Minibinder design against a copper(I)-binding protein from Demequina

Target, Demequina copper(I)-binding protein: MKLTARAIPLAAVAVLATGCSAVNPITTQQAYDASDGVSIEIGEVTGLNLLVITEAEGAPAVLTGSLRNAGDEDATVAASVDGASIVTVEIPAGQTVRLGGEEGETHVTGTSTAAPGLLQEVILQTQDQGQIVESVPVLDGTLPEYAPELDNL

Starting binder: SEEAEYERLRRRVDAVAAYASPETRERLERFLRELLERGGRVSARRRREFLVIVGFLEDRRARALAAQ

Backbone model:
Amino acid sequence: MKLTARAIPLAAVAVLATGCSAVNPITTQQAYDASDGVSIEIGEVTGLNLLVITEAEGAPAVLTGSLRNAGDEDATVAASVDGASIVTVEIPAGQTVRLGGEEGETHVTGTSTAAPGLLQEVILQTQDQGQIVESVPVLDGTLPEYAPELDNL
Amino acid sequence: SEEAEYERLRRRVDAVAAYASPETRERLERFLRELLERGGRVSARRRREFLVIVGFLEDRRARALAAQ
């Protein structure tokens, strides 16, 4: 599962030529390629670029990404990385709230039962919609863009 | 009545407590204590947040039972 068995997109490698737009440009159009995280929709709220950051299996974890409310009313989303630690996130109508990265009430923390490199079931719910459970990639923060998230743990 | 609301919400929380982390459980207990002490006078926002968490846990419990 580390990628598809065909993650051998060997075809893409030759395009890493300097100054070339090819850059195996697509080596990264997998679940955790250039877009990295996944999107989850619940009602008029969309989770964007959702990822779980943790140092190890069973360790504290934080959900990163954002929640966008395209609706006309304020929304409250219950979010959980483990199904047992629930954080409510208030998203004003038409606004987007960033998860992770900042101190305060938007840190959705819990425990990751999945190790980095695997998928963690993340749960989102609102009063109007049922519970949405989706598998979200888990990273350990060794990539520079995610290393700061470990500071929120 | 405020006592009746408290008793209904207490039963719901007790039914799902096993599915909640210690921190989440403490938050639920704090709300119930405050609801009782203030005669039901808590902000709509806090009440909504509480109900969302309880509903979340109720759905988790239901899914767990269905998987058996």

Every structure and every effect on binding reported here comes from computation, not from experiment.

Trial 1. After F56E, the binder is predicted to hold the target far more loosely than the starting design does. Phe56, on binder helix 3, lies against target Ala78, Ser80, Gly83, Ile86, Ile123 and Gln125, and its backbone hydrogen-bonds to target Gln131. The variant cannot be placed reliably, so its contacts are unknown. A carboxylate is probably costly to bury on this largely nonpolar patch.

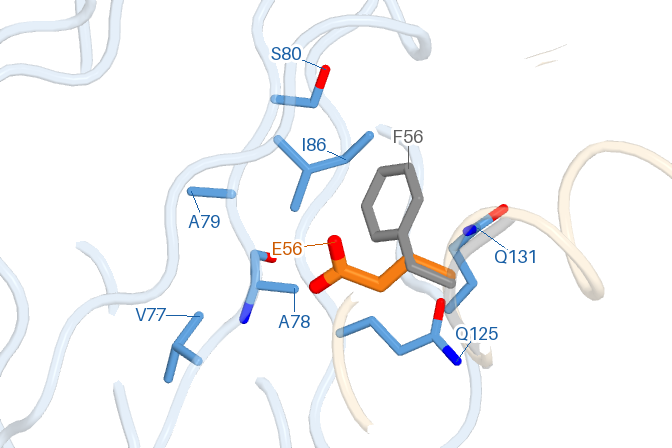
F56E laid onto the earlier pose near target Ala78, Ile86 and Gln125, with the old side chain gray, the new one orange and target residues blue. In every panel, a dashed line is a polar contact in that particular model; only those that persist from model to model count as bonds in the text.

Trial 2. There is reason to expect that F56Y makes binding weaker. Binder Tyr56 still meets target Ser80, Ile86, Ile123 and Gln125 and adds a hydrogen bond to the Gly83 backbone, but it loses Ala78 and the bond to Gln131. Binder Asp59 also stops resting against that glutamine. The new bond apparently does not repay the disturbed fit.

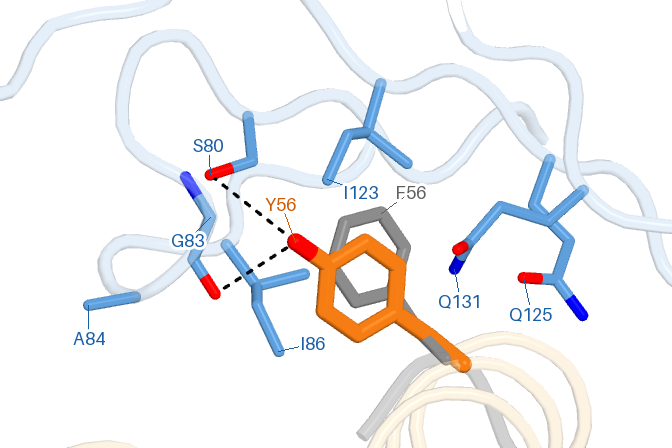
F56Y among target Ser80, Gly83, Ile86, Ile123 and Gln125.

Trial 3. Flagging F56P: predicted to bind far more loosely than the starting design. No trustworthy bound arrangement emerges. Proline covers much less surface than phenylalanine and lacks the amide hydrogen a helix needs, so it may both uncover the patch and distort binder helix 3.

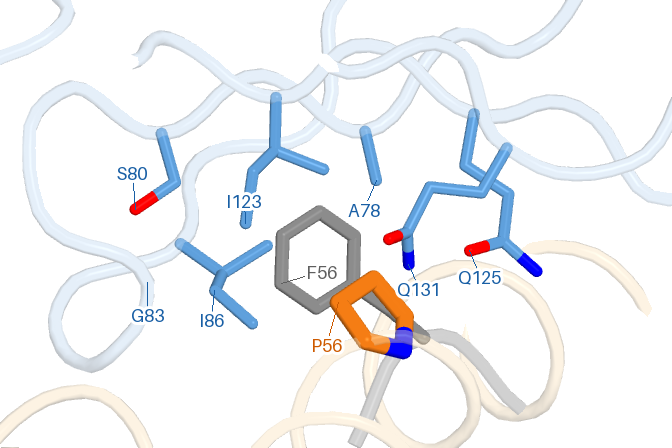
F56P with target Ala78, Ile86, Ile123 and Gln131.

Trial 4. On this prediction, F56Q would make binding much weaker. The binder's placement is again uncertain. Glutamine is neutral yet fares as glutamate does, which suggests that polarity at binder position 56 is harmful even without a charge.

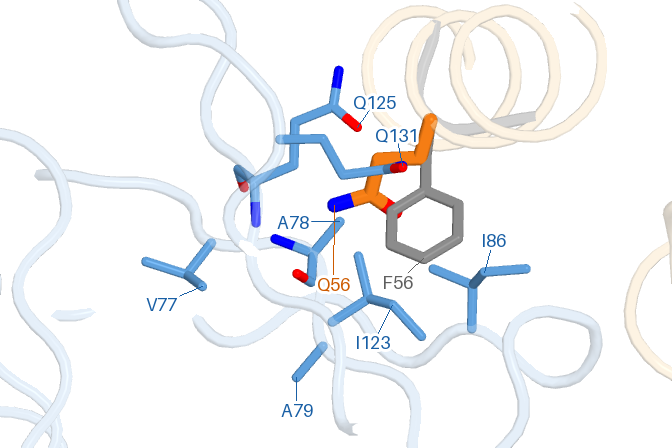
F56Q laid onto the earlier pose near target Ala78, Ile86, Ile123 and Gln125.

Trial 5. The computation places F56W below the starting design. Tryptophan keeps an aromatic, mostly nonpolar surface and costs less than glutamate or glutamine. Its larger ring may be too bulky for the site, though there is no dependable model of the complex to confirm this. The binder keeps Phe56.

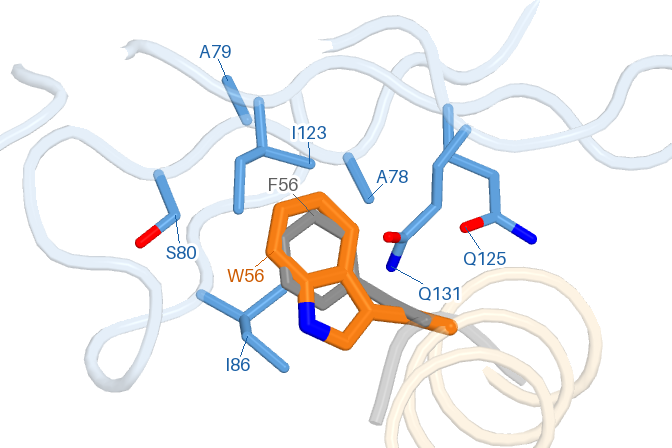
F56W beside target Ala78, Ser80, Ile86 and Ile123.

Trial 6. The modelled interaction of the I53M variant keeps about the strength of the starting design. Ile53, on binder helix 3, touches target Ile86 and Thr88. Methionine retains only Thr88, while binder Thr24 picks up contact with target Ile86. A flexible nonpolar side chain of similar size seems acceptable, but the mutation is not carried forward.

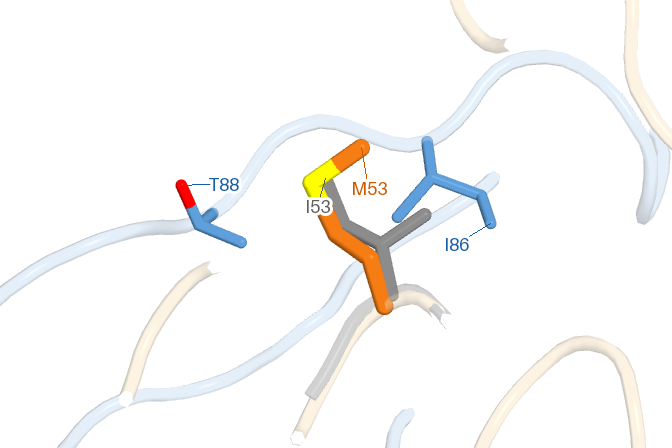
I53M next to target Ile86 and Thr88.

Trial 7. After I53N, the binder is expected to grip the target far more loosely than the starting design does. No reliable complex is found. A short polar amide is presumably a poor partner for target Ile86 and the methyl group of Thr88, both of which suit a hydrocarbon neighbor.

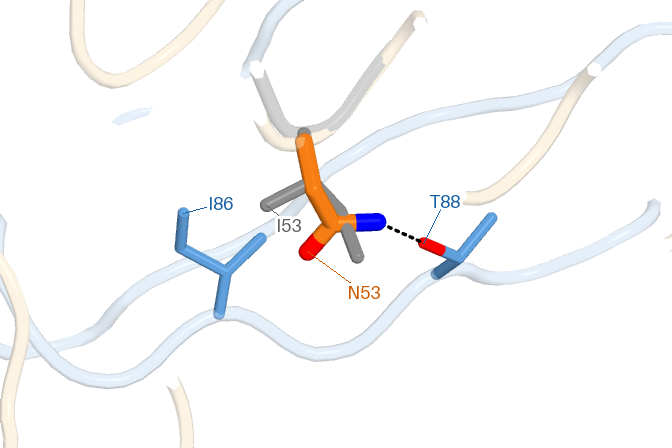
I53N next to target Ile86 and Thr88.

Trial 8. There is reason to expect that D59N makes binding stronger. On binder helix 3, aspartate and asparagine alike hydrogen-bond to target Gln125 and lie against Gln131, so the contacts do not explain the gain. One possibility is that a neutral amide sheds its water more cheaply than a carboxylate. This variant becomes the best design so far.

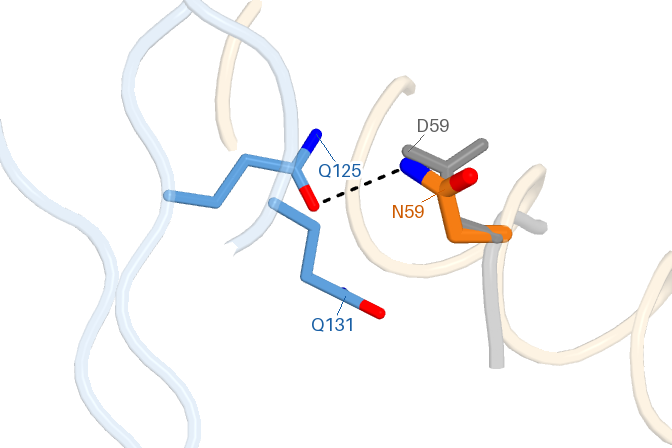
D59N with target Gln125 and Gln131.

Trial 9. Flagging R48L with L57A: probably indistinguishable in predicted binding from the best design so far. Both sit on binder helix 3. Arg48 touches target Asp74, Ala75, Thr76 and Gln127, hydrogen-bonds to Thr76 and forms a salt bridge with Glu90. Leu48 gives up those polar bonds and lies against target Thr76, Ala78, Gln125 and Gln127, while Ala57 loses the leucine's contact with target Ile86. The binder also docks differently. Gains and losses may cancel, but the two mutations cannot be separated, and neither is kept.

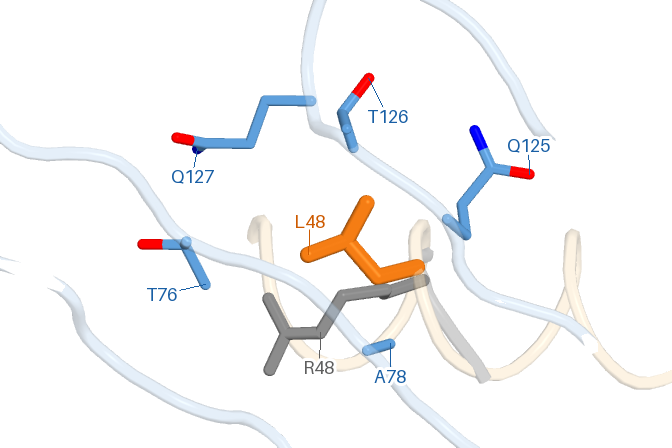
R48L, with the old binder laid onto the new pose, near target Thr76, Ala78, Gln125 and Gln127.

Trial 10. On this prediction, G55D would make binding stronger. Gly55, on binder helix 3, bonds to target Gln125 through its backbone, whereas aspartate only grazes that residue. Elsewhere, binder Ser21 gains packing and hydrogen bonds with target Ala84, while binder Arg48, Glu49 and Val52 lose interactions with target Asp74, Thr88 and Gln125, respectively. The benefit may be indirect, since replacing a flexible glycine usually steadies a helix. G55D joins D59N in the best design so far.

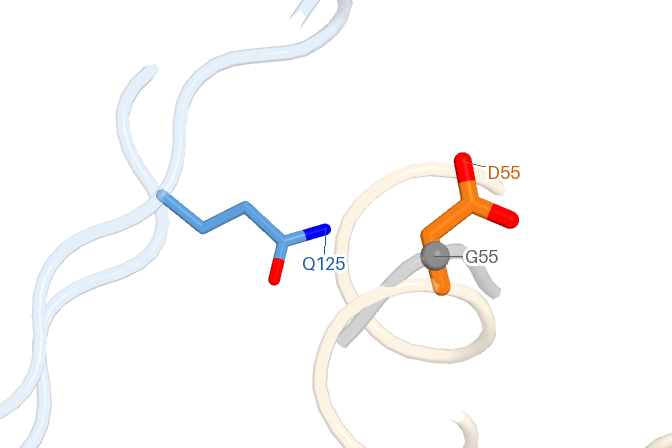
G55D beside target Gln125.

Trial 11. The computation puts R60Y with R63K far below the best design so far. Arg60, on binder helix 3, hydrogen-bonds to the backbone of target Gly83 and touches both Gly83 and Ile123. Tyrosine keeps only the packing against Gly83. Binder position 63 is marginal before and after, with arginine brushing target Gln131 and Val133, and lysine only Val133. The losses at position 60 look the likelier cause, but neither mutation is tested alone. Both arginines stay.

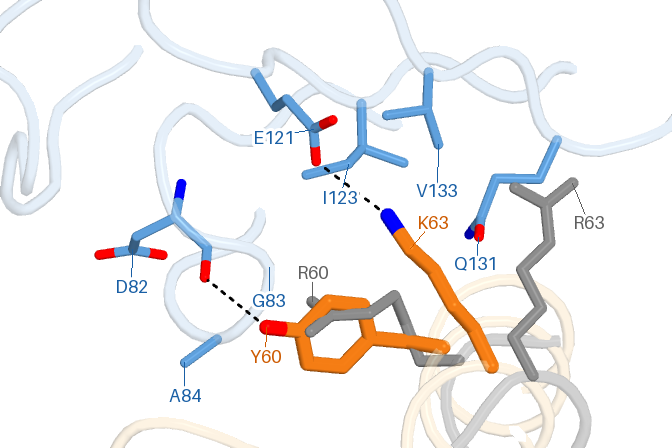
R60Y and R63K near target Gly83, Ile123, Gln131 and Val133.

Trial 12. The modelled interaction of the I53Y variant loses much strength against the best design so far. Tyrosine still reaches target Ile86 and Thr88, and binder Glu49 gains a hydrogen bond to that threonine. However, binder Ser21 loses its packing and hydrogen bonds with target Ala84. The bulky ring may shift the binder enough to separate these two loops. The binder retains Ile53.

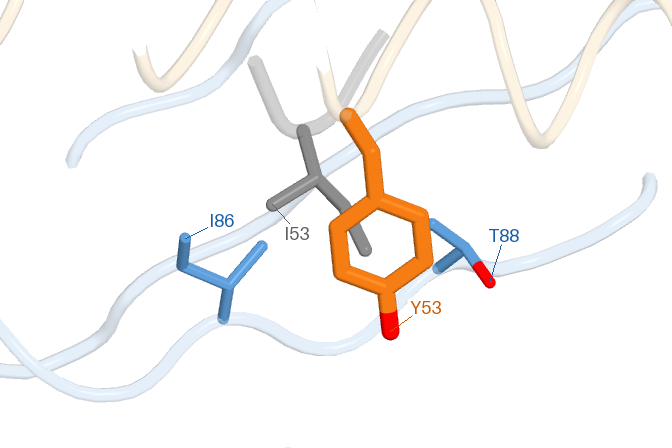
I53Y next to target Ile86 and Thr88.

Trial 13. After L9Y, the binder is predicted to hold on about as tightly as the best design so far does. Neither side chain at this position on binder helix 1 makes lasting contact with the target, which likely accounts for the result. The mutation is not kept.

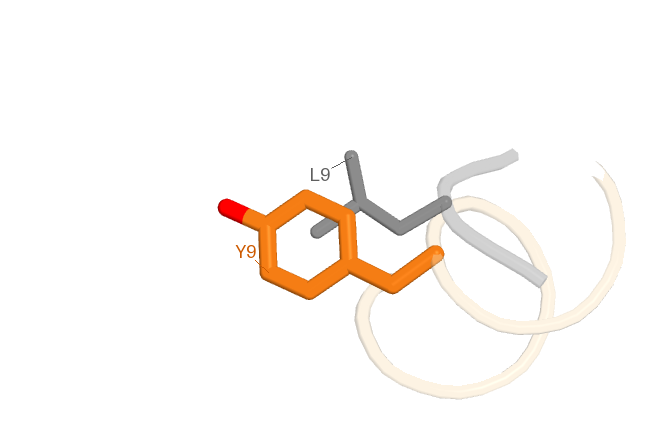
L9Y, with no target residue close enough to be drawn.

Trial 14. There is reason to expect that E49Y with I53V makes binding weaker. Glu49, on binder helix 3, touches target Thr88 and sits close to the like charge of Glu90. Tyrosine removes that repulsion, hydrogen-bonds to Glu90 and contacts target Thr76 and Thr88. The shorter Val53 of the binder keeps target Ile86 but loses Thr88. Binder Thr24 and Arg45 stop packing against target Ile86 and Glu90, respectively, and binder Arg27 moves its hydrogen bond from target Thr88 to the Ile86 backbone. Lost packing may outweigh the charge relief, though neither mutation can be blamed alone. Both are dropped.

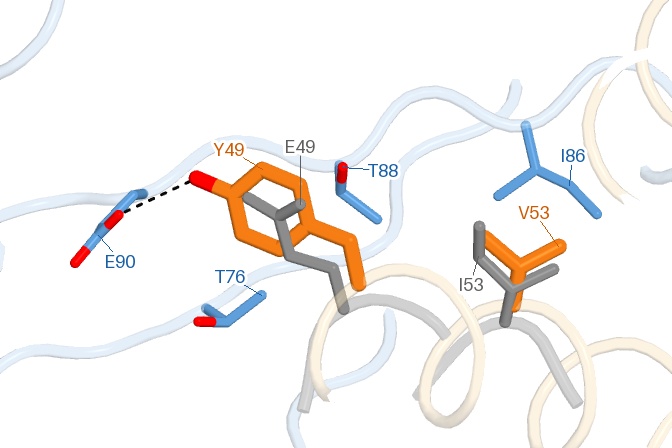
E49Y and I53V with target Thr76, Ile86, Thr88 and Glu90.

Trial 15. Flagging D55E with F56L: predicted to bind more tightly than the best design so far. Binder Glu55 skims target Thr126, Gln127 and Gln131 as well as Gln125. Binder Leu56 gives up target Ser80 and Gly83 but keeps Ala78, Ile86, Ile123, Gln125 and the backbone hydrogen bond to Gln131. The patch therefore seems to need a nonpolar side chain of suitable size, which need not be aromatic. The gain belongs to the pair, and both mutations are carried forward.

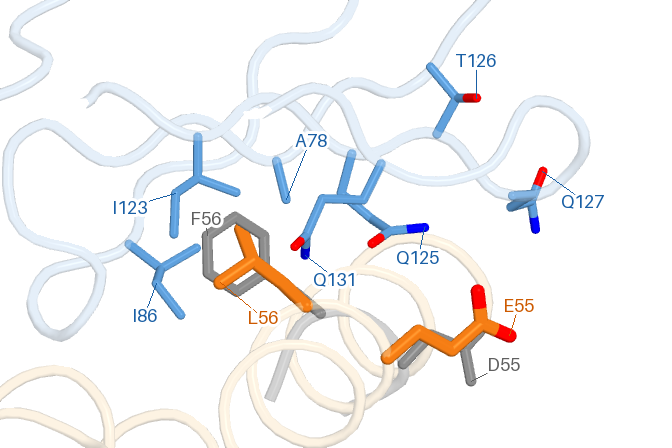
D55E and F56L among target Ala78, Ile86, Ile123, Gln125, Gln127 and Gln131.

Trial 16. On this prediction, Y19R with E49D would make binding weaker. Position 19, on binder helix 1, only brushes target Gly83 and Ala84 with either side chain. Binder Asp49 still touches target Thr88 but no longer packs against Glu90, while staying near its negative charge. Shortening the acid may sacrifice contact without relieving repulsion, although an effect of Y19R cannot be excluded. Neither is kept.

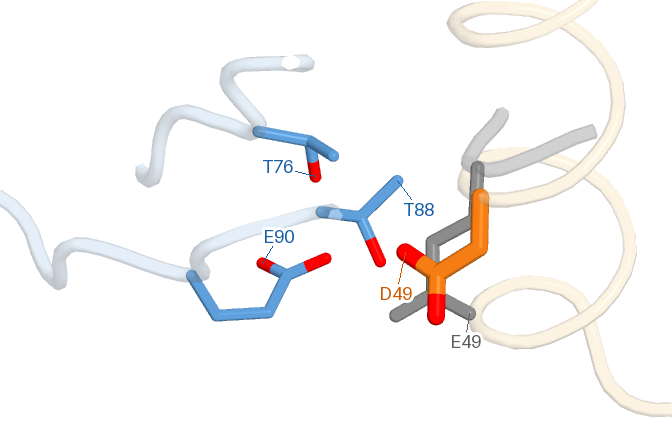
E49D near target Thr76, Thr88 and Glu90.

The best design overall comes from trial 15 and carries G55E, F56L and D59N relative to the start. It is predicted to bind far better than the starting design, and its interface is modelled with confidence.

Final binder: SEEAEYERLRRRVDAVAAYASPETRERLERFLRELLERGGRVSARRRREFLVIVELLENRRARALAAQ

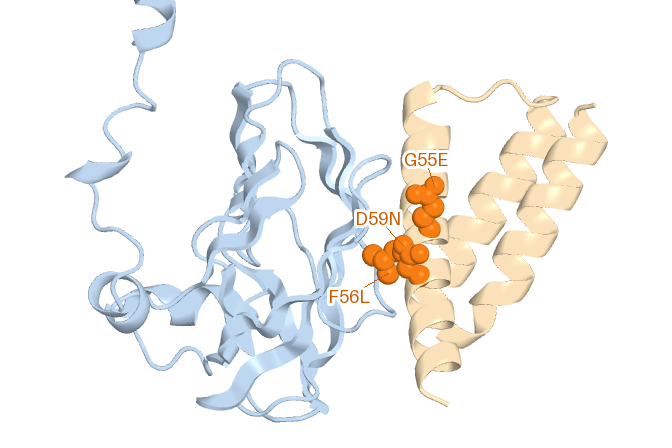
The whole final complex, with the target pale blue, the binder pale orange and the side chains that differ from the start as orange spheres.

The predictions favor a binder whose helix 3 lays medium-sized nonpolar side chains across target Ala78, Ile86, Thr88 and Ile123. Binder position 56 suits phenylalanine, or leucine as tested alongside Glu55, and position 53 suits isoleucine or methionine. Polar side chains and larger aromatic rings are disfavored at both, as is proline at 56.

Around this core, the predictions favor neutral asparagine over aspartate at binder position 59, facing target Gln125, and an acidic residue over glycine at 55, perhaps for helix stability. They also support preserving two links to the target's loop, binder Ser21 to target Ala84 and binder Arg60 to target Gly83, since variants that lose them can fare much worse, although neither link is tested in isolation. Binder Glu49 remains despite the nearby charge of target Glu90, as both replacements, each made with a second mutation, lower predicted binding.